Student: The target is nucleoside 2-deoxyribosyltransferase: MSKIFIICPVRNASEESNAYIRGYVERLEERGHKVHWPMRDTKQDDPTGGLMVCRDNFEAILAADEVHIFWDPESRGSRFDGGMLFALLRLGYRKKIVFINDVRPTPGKSFENIFLAIAGGFDLSR

The starting antibody Fv, numbered sequentially along each chain, is: VH: EVQLVESGGGLVQPGGSLRLSCAASGFTFRIYGMNWVRQAPGKGLEWVGQIKLKFDNYTTHYAESVKGRFTISRDDSKNSLYLQMNSLKTEDTAVYYCAREEPPYGGSDYWGQGTTVTVSS VL: DIVMTQTPLSLSVTPGQPASISCKSSQSLLSYQGRTRLNWVLQKPGQSPQRLIYEASNLASGVPDRFSGSGSGTDFTLKISRVEAEDVGVYYCMQSLEGTTFGQGTKLEIK

Predicted structure:
């Protein structure tokens, strides 16, 4: 029984990725987890230009035990949420990182490499 | 109720071709990866290949024994999976199953009843 | 290709007694995402395969708790704490890290 936040595309998400993530979320909720899926659960009508969306997502990440990632390198919102998660991990908050799609290492520097290392046991709080 | 129904099996001569179909119902087909698995008479299970999702550009992967001869495709609008088999050999004789892959855990979580392909002269 | 090796290939078990099946892979089944891509399936006589265990140790829905899976990396074990008549069939380990590869199968019989 865990609180789970989903990092995923929202604004430019394809219909197919949304259906995939919805199915995943439904399976998590059937197992008794509490899921925050931003497409469904973060109010997207935001007259502040995105400030309230980001604040609400931060509060949901802060409250979560686990962060599950459908990583799309083209998603700017996912990068922002990833940065907020990184900051919390650096400060010593504990979050389990789980990938929903097949995320592979890249040459050089990338968010993929960062979150794969953390999922593999790198302790960012030190 | 999840259902996977294979069809299109039959008797074919070596060198011939055959197309198998798998009709899916009771679940959202387009969000599941799909596999073909075969079983020769009296033998174990052998993976044939897989096809991924639209957001993975429907990428396919095949066992070496069938690479270049078999082609997997899917039509998400028809909830259907296909296996085109060309240049058939007697060792391709088997029951062919389609199987649904549960993301992100991998592995096949639901299997059809199979369709029989017999390759003989 | 990832090779999966099962032992034993055949088991004859008195009802109520435990059974254990070993599976070894030619390389680690731990994905980049930290998931162990090892599954166990059972094919009962005259039936299609059914999933028993996923991610090495998680029981599939509807599978009795007398089944358990363990192991990591390259060495995996399926255990049945008390074999029952309905457990007869062929057990396969199956990797899903790169394509899919099955072990040879272990035929379980009641003696």
């Amino acid at each position: 029984m865990s609180k789970i936040f989903i990092i995923c595309p929202v604004r430019n998400a394809s219909e197919e990725s949304n259906a995939y993530i919805r199915g995943y979320v439904e399976r998590l909720e059937e197992r008794g987890h509490k899921v925050h899926w931003p497409m469904r659960d973060t109010k997207q009508d935001d007259p502040t230009g995105g400030l309230m969306v980001c604040r609400d997502n931060f509060e949901a990440i802060l409250a979560a035990d686990e962060v599950h990632i459908f990583w799309d390198p083209e998603s700017r919102g996912s990068r922002f949420d990833g940065g907020m998660l990184f900051a919390l991990l650096r400060l010593g908050y504990r979050k389990k990182i789980v990938f929903i799609n097949d995320v592979r290492p890249t040459p050089g520097k990338s968010f993929e490499n960062i979150f794969l290392a953390i999922a593999g046991g790198f302790d960012l709080s030190r | 109720e999840v259902q996977l129904v294979e069809s299109g099996g039959g008797l074919v001569q070596p060198g011939g071709s055959l197309r198998l179909s798998c009709a899916a119902s009771g679940f959202t087909f387009r969000i599941y990866g799909m596999n073909w698995v075969r079983q020769a008479p009296g033998k174990g299970l052998e993976w044939v290949g897989q096809i991924k999702l639209k957001f993975d550009n429907y990428t396919t992967h095949y066992a070496e024994s069938v690479k270049g001869r078999f082609t997997i495709s899917r039509d998400d609008s028809k909830n259907s999976l296909y296996l085109q088999m060309n240049s058939l050999k007697t060792e391709d004789t088997a029951v062919y199953y389609c199987a649904r892959e549960e993301p992100p855990y991998g592995g096949s979580d639901y299997w059809g009843q199979g369709t029989t392909v017999t390759v003989s002269s | 290709d990832i090779v999966m090796t099962q032992t034993p290939l055949s088991l004859s078990v008195t009802p109520g007694q435990p059974a254990s099946i070993s599976c070894k892979s030619s390389q680690s089944l731990l994905s980049y995402q930290g998931r162990t891509r090892l599954n166990w399936v059972l094919q009962k006589p005259g039936q299609s395969p059914q999933r028993l265990i996923y991610e090495a140790s998680n029981l599939a829905s509807g599978v009795p708790d007398r089944f358990s899976g363990s192991g990591s990396g390259t060495d995996f074990t399926l255990k049945i704490s008390r074999v029952e008549a309905e457990d007869v069939g062929v057990y396969y380990c199956m990797q899903s890290l790169e394509g899919t590869t099955f072990g040879q199968g272990t035929k379980l019989e009641i003696k």

Every structure and change in binding here comes from a model's prediction of the interface, not from measurement.

What happens with heavy phenylalanine 55 to arginine, light tyrosine 32 to phenylalanine and light tyrosine 54 to threonine?

Tutor: Heavy Phe55 rests against target Glu16, Ser17, Tyr20 and Phe70, light Tyr32 meets target Pro105, and light Tyr54 grazes target Arg31. The variant greatly underperforms the start, our baseline, in silico. No reliable pose emerges, perhaps because arginine brings charge into a partly aromatic patch.

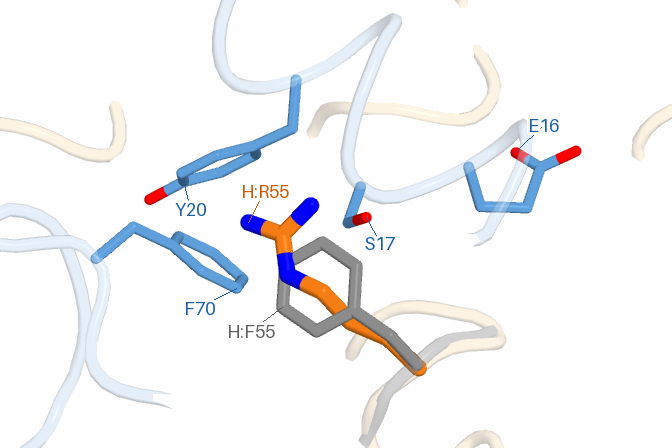
Heavy phenylalanine 55 to arginine on the baseline pose, with the old side chain gray, the new orange, and target Glu16, Ser17, Tyr20 and Phe70 blue. Each close-up shows one of several predicted models, with close polar atoms joined by dashes; the text goes by what most predictions agree on, which may be fewer bonds.

Student: And heavy proline 103 to leucine alone?

Tutor: This CDR-H3 proline lies against target Tyr20. Leucine underperforms badly, leaving the complex uncertain. In this version of the loop, proline's rigidity may matter.

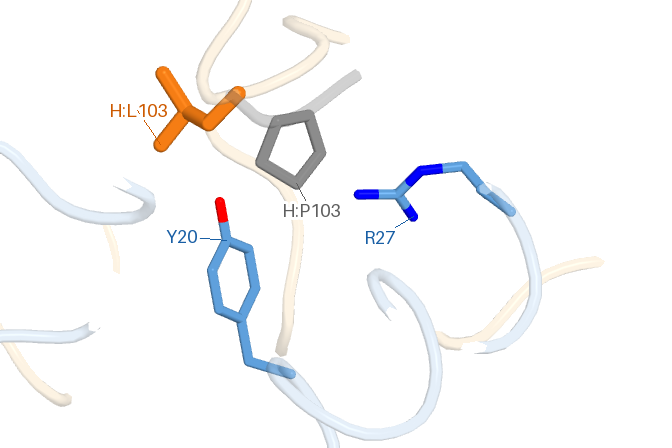
Heavy proline 103 to leucine, near target Tyr20 and Arg27.

Student: What about heavy isoleucine 31 to glycine with heavy proline 104 to phenylalanine?

Tutor: The isoleucine touches target Ala19 and Tyr20, the proline target Tyr24 and Ile100. The pair underperforms by a wide margin, with no dependable pose. Either lost packing or added bulk could be responsible.

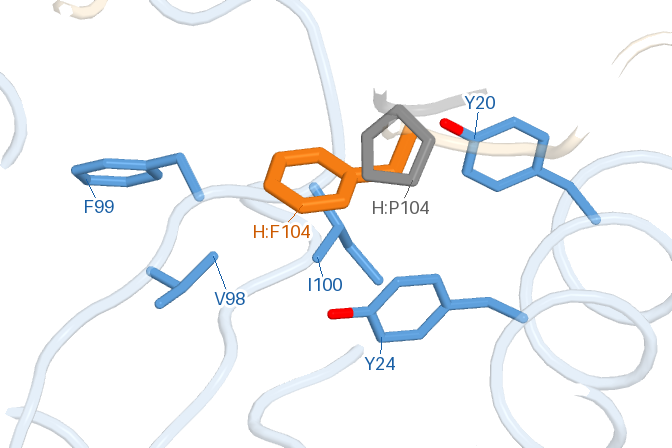
Heavy proline 104 to phenylalanine, near target Tyr20, Tyr24 and Ile100.

Student: Heavy proline 104 to glycine, by itself?

Tutor: That removes the ring touching target Tyr24 and Ile100. It greatly outperforms in silico and becomes the baseline. The glycine backbone hydrogen-bonds to target Tyr20, heavy Tyr105 reaches target Tyr24, and heavy Asp109 pairs with target Arg27. Glycine's flexibility probably lets the loop settle against the helix.

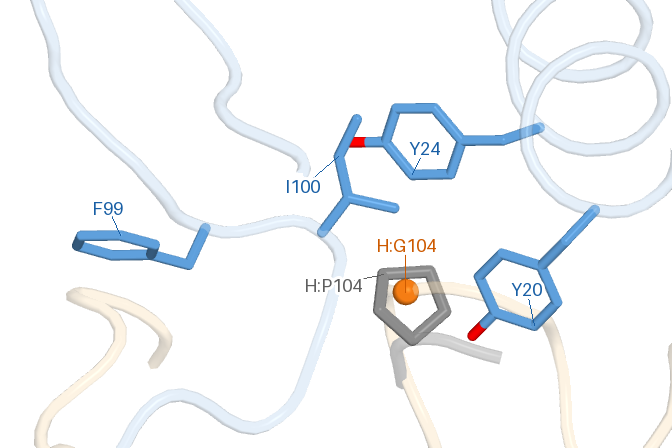
Heavy proline 104 to glycine, near target Tyr20, Tyr24 and Ile100.

Student: How about heavy lysine 54 to histidine, light glutamine 33 to isoleucine and light tyrosine 54 to arginine?

Tutor: The lysine forms a salt bridge with target Glu16. The glutamine hydrogen-bonds to target Phe99, Asp102 and Val103, and the tyrosine to target Arg31. This round underperforms severely and yields no trustworthy pose. Lost polar contacts, or an arginine facing target Arg31, may contribute.

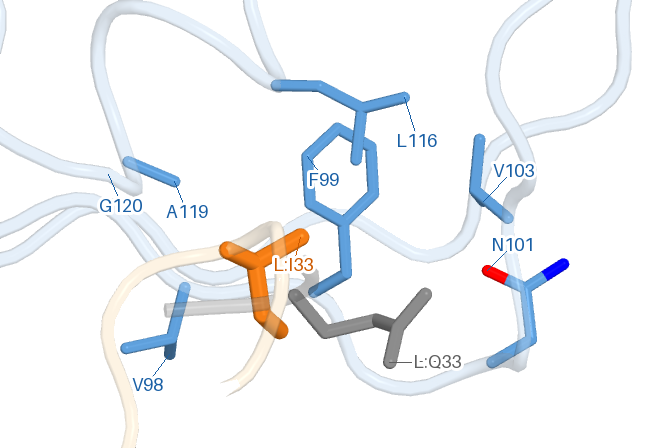
Light glutamine 33 to isoleucine on the baseline pose, near target Phe99 and Val103.

Student: Light tyrosine 32 to methionine with light glutamine 33 to tyrosine?

Tutor: These CDR-L1 neighbours touch the target from Phe99 to Pro105. Replacing both underperforms heavily. The pose is unresolved, but tyrosine may be too bulky for glutamine's place.

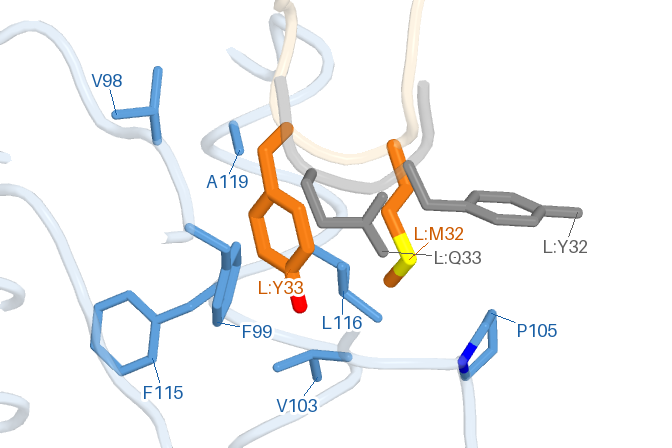
Light tyrosine 32 to methionine and glutamine 33 to tyrosine on the baseline pose, near target Phe99, Val103 and Pro105.

Student: Heavy glycine 33 to arginine with heavy phenylalanine 55 to leucine?

Tutor: The glycine has no stable contact, while the phenylalanine now touches target Glu16 and Tyr20. The pair outperforms, and both carry forward. Arginine forms a salt bridge with target Asp102, and leucine covers target Glu16, Ser17, Tyr20 and Phe70. The charge pair, the smaller side chain's fit, or both could help.

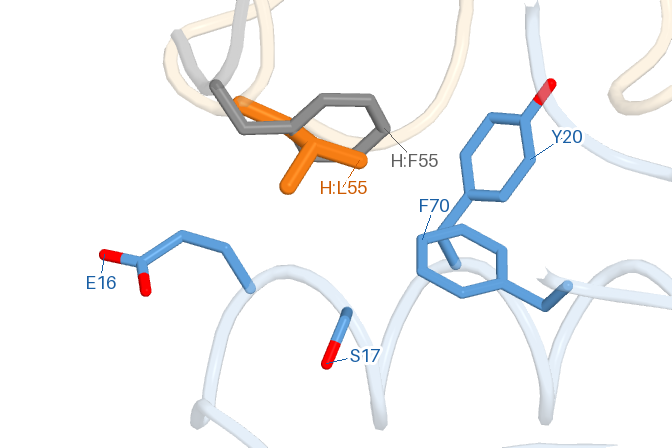
Heavy phenylalanine 55 to leucine, near target Glu16, Ser17, Tyr20 and Phe70.

Student: What about three heavy substitutions: leucine 53 to isoleucine, aspartate 56 to glutamate and proline 103 to leucine?

Tutor: The leucine and proline both touch target Tyr20, and the aspartate has no lasting partner. The trio outperforms in silico, giving a new baseline. Heavy Ile53 keeps its contact, heavy Glu56 stays free, and heavy Leu103 spans target Tyr20, Gly23 and Tyr24, although heavy Tyr105 leaves Tyr24. Neighbouring heavy Gly104 may now accommodate the leucine that fared poorly earlier, but no substitution earns sole credit.

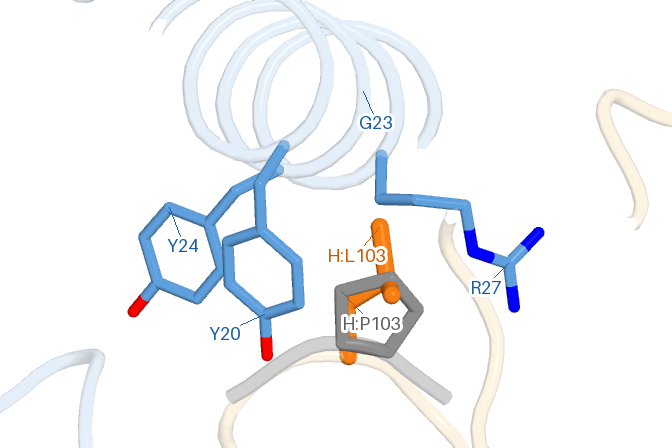
Heavy proline 103 to leucine, near target Tyr20, Gly23 and Tyr24.

Student: Heavy isoleucine 31 to tryptophan, heavy leucine 55 to tryptophan and light leucine 30 to tyrosine?

Tutor: Both heavy residues lie against target Tyr20 and its neighbours, while the light leucine brushes target Gly120. The variant underperforms sharply, without a credible pose. The larger rings may crowd the interface.

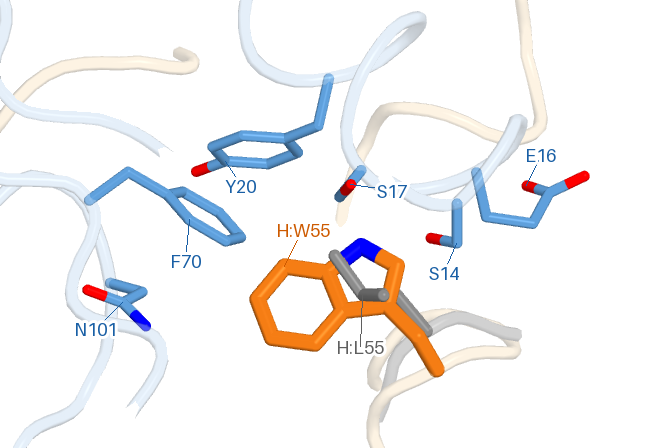
Heavy leucine 55 to tryptophan on the baseline pose, near target Glu16, Tyr20 and Phe70.

Student: Heavy arginine 33 to proline, heavy leucine 55 to phenylalanine and light arginine 35 to asparagine?

Tutor: Heavy Arg33 now only grazes target Asp102, and heavy Leu55 fills its patch around target Tyr20. Light Arg35 touches target Val98 and hydrogen-bonds to target Tyr24 and the Phe99 backbone. This set greatly underperforms. Proline and asparagine make no stable contacts, and phenylalanine keeps only target Tyr20 and Phe70. Asparagine probably lacks arginine's reach.

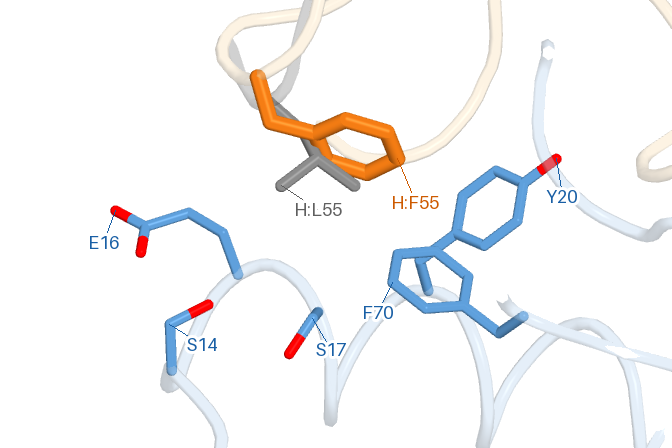
Heavy leucine 55 to phenylalanine, near target Glu16, Tyr20 and Phe70.

Student: Suppose heavy leucine 55 to phenylalanine comes with heavy lysine 54 to aspartate and light tyrosine 54 to phenylalanine?

Tutor: Both heavy residues touch target Glu16, and the tyrosine hydrogen-bonds to target Arg31. The combination underperforms by far. All three positions disengage, plausibly because aspartate repels target Glu16 and phenylalanine lacks tyrosine's hydroxyl.

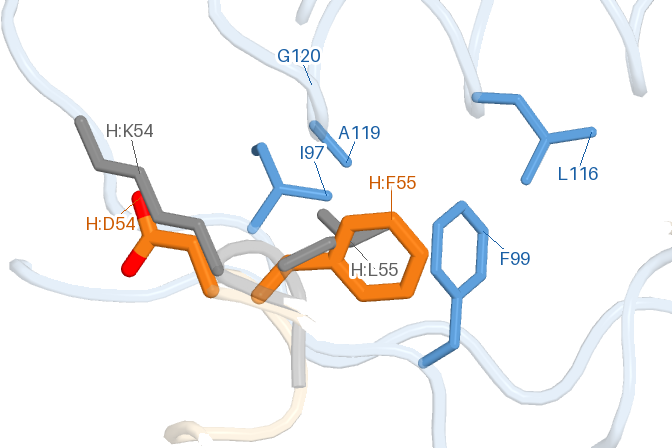
Heavy leucine 55 to phenylalanine and lysine 54 to aspartate, with the baseline overlaid on the variant's pose and target Ile97, Phe99 and Leu116 drawn.

Student: Heavy glutamate 102 to lysine, heavy aspartate 109 to glutamine and light arginine 35 to serine?

Tutor: Both acids pair with target Arg27, the glutamate also with target Arg31, while light Arg35 links target Tyr24 and Phe99. In silico, the variant underperforms severely, with no settled pose. Reversing one charge and removing another beside two arginines is a likely cost.

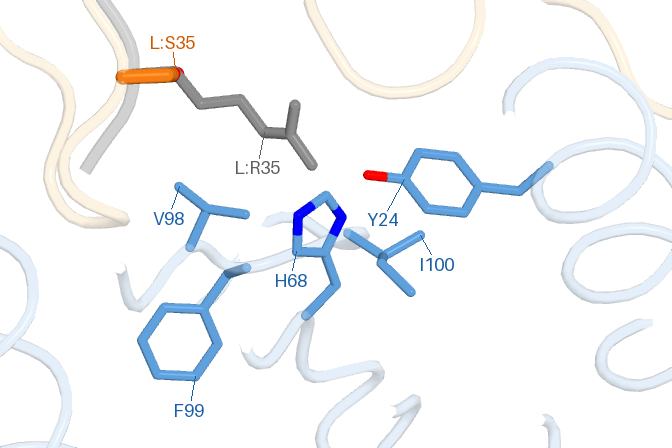
Light arginine 35 to serine on the baseline pose, near target Tyr24, Val98 and Phe99.

Student: Heavy leucine 103 to tyrosine with light tyrosine 54 to tryptophan?

Tutor: The leucine covers target Tyr20, Gly23 and Tyr24, and the light tyrosine bonds to target Arg31. This round greatly underperforms. Heavy Tyr103 touches target Tyr20, Tyr24 and Arg27, while tryptophan meets target Arg31 without the hydrogen bond. Light Gln33 and Arg35 each lose a hydrogen bond too, suggesting that the bulk displaces the light chain.

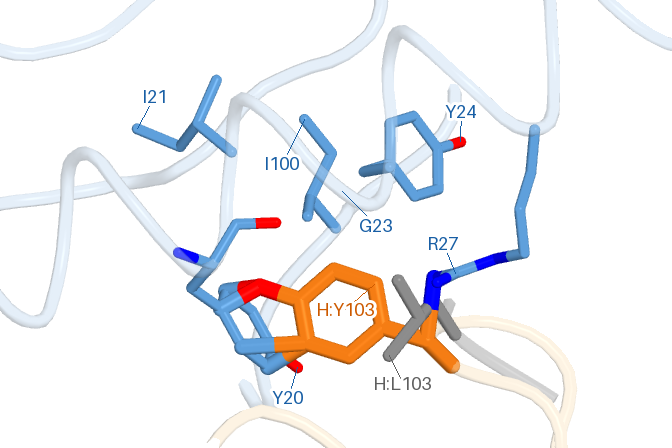
Heavy leucine 103 to tyrosine, near target Tyr20, Tyr24 and Arg27.

Student: Heavy isoleucine 53 to tyrosine with light tyrosine 54 to aspartate?

Tutor: The old residues contact target Tyr20 and Arg31, respectively. The variant roughly matches the baseline, which stays. Heavy Tyr53 still touches target Tyr20, and aspartate forms a salt bridge with target Arg31, perhaps an even trade for the hydrogen bond.

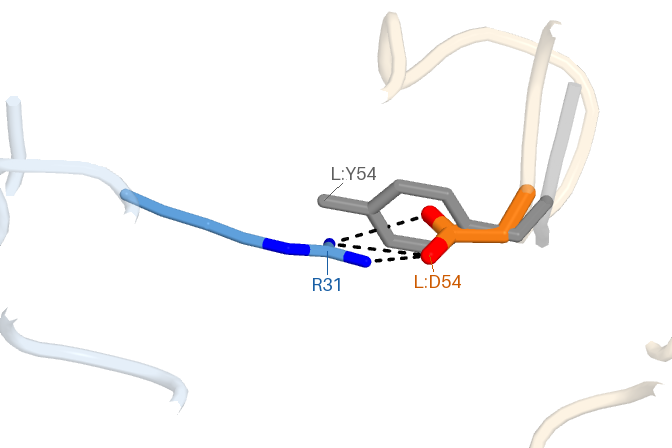
Light tyrosine 54 to aspartate, near target Arg31.

Student: Heavy leucine 103 to proline with heavy tyrosine 105 to phenylalanine?

Tutor: The leucine spans target Tyr20, Gly23 and Tyr24, while the tyrosine lacks a stable contact. Together the substitutions outperform and become the baseline. Proline touches only target Tyr20, but phenylalanine lies against target Tyr24, Leu28 and Arg31. Without its hydroxyl the ring may bury more easily, with proline possibly positioning it.

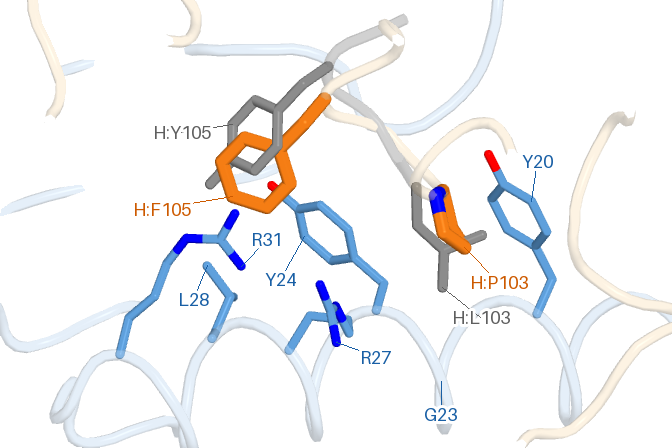
Heavy leucine 103 to proline and tyrosine 105 to phenylalanine, near target Tyr20, Tyr24, Leu28 and Arg31.

Student: Heavy phenylalanine 105 to glutamate with light glutamine 33 to leucine?

Tutor: The phenylalanine occupies that same patch, and the glutamine hydrogen-bonds to the target backbone at Phe99 and Val103. The pair underperforms heavily. Glutamate finds no lasting contact, and leucine packs but loses the bond to target Val103. A carboxylate probably replaces the ring's nonpolar surface poorly.

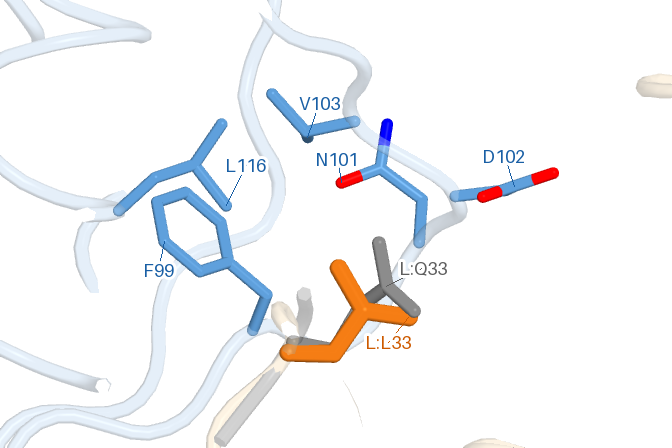
Light glutamine 33 to leucine, near target Phe99, Asp102 and Val103.

Student: Heavy proline 103 to glutamate with heavy glycine 104 to arginine?

Tutor: Both old residues engage target Tyr20, glycine through its backbone. The variant greatly underperforms in silico. Glutamate only skims target Tyr20 and Ile100, and although arginine hydrogen-bonds to target Tyr24, heavy Arg33 and Lys52 lose their salt bridges with target Asp102. Long charged side chains here may shift the heavy chain.

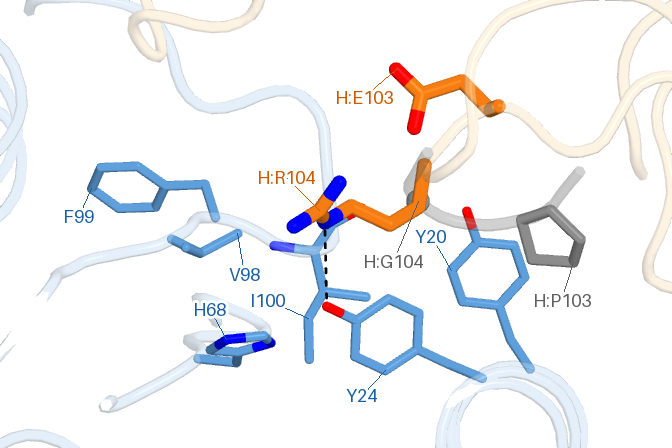
Heavy proline 103 to glutamate and glycine 104 to arginine, near target Tyr20, Tyr24 and Ile100.

Student: Which design is best overall?

Tutor: The baseline carrying heavy Arg33, Ile53, Leu55, Glu56, Gly104 and Phe105, which far outperforms the start in silico: VH: EVQLVESGGGLVQPGGSLRLSCAASGFTFRIYRMNWVRQAPGKGLEWVGQIKIKLENYTTHYAESVKGRFTISRDDSKNSLYLQMNSLKTEDTAVYYCAREEPGFGGSDYWGQGTTVTVSS VL: DIVMTQTPLSLSVTPGQPASISCKSSQSLLSYQGRTRLNWVLQKPGQSPQRLIYEASNLASGVPDRFSGSGSGTDFTLKISRVEAEDVGVYYCMQSLEGTTFGQGTKLEIK

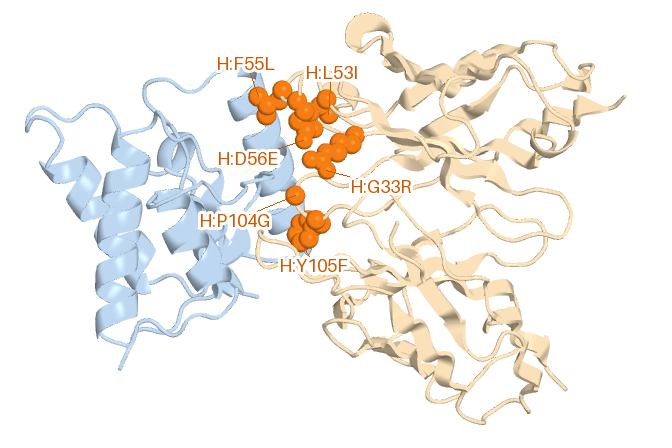
The final complex, with the target pale blue, the binder pale orange and side chains that differ from the start as orange spheres.

Student: So what does this target want from a binder?

Tutor: The predictions favor compact nonpolar side chains around target Tyr20, from heavy Ile31, Ile53, Leu55 and Pro103, though heavy position 53 appears to tolerate tyrosine. They favor glycine at heavy 104, the only gain traced to a single substitution, and a nonpolar ring at heavy 105 against target Tyr24 and Leu28.

Around that core, they favor complementary charges: heavy Glu102 and Asp109 at target Arg27, heavy Arg33 and Lys52 at target Asp102, and heavy Lys54 at target Glu16. Light Gln33 and Arg35 supply hydrogen bonds to the target backbone, and light position 54 suits a polar partner for target Arg31.

They disfavor oversized rings at heavy 31, 55, 103 and 104, charges in the nonpolar core, and loss of those polar partners, although most of these warnings rest on substitutions made together.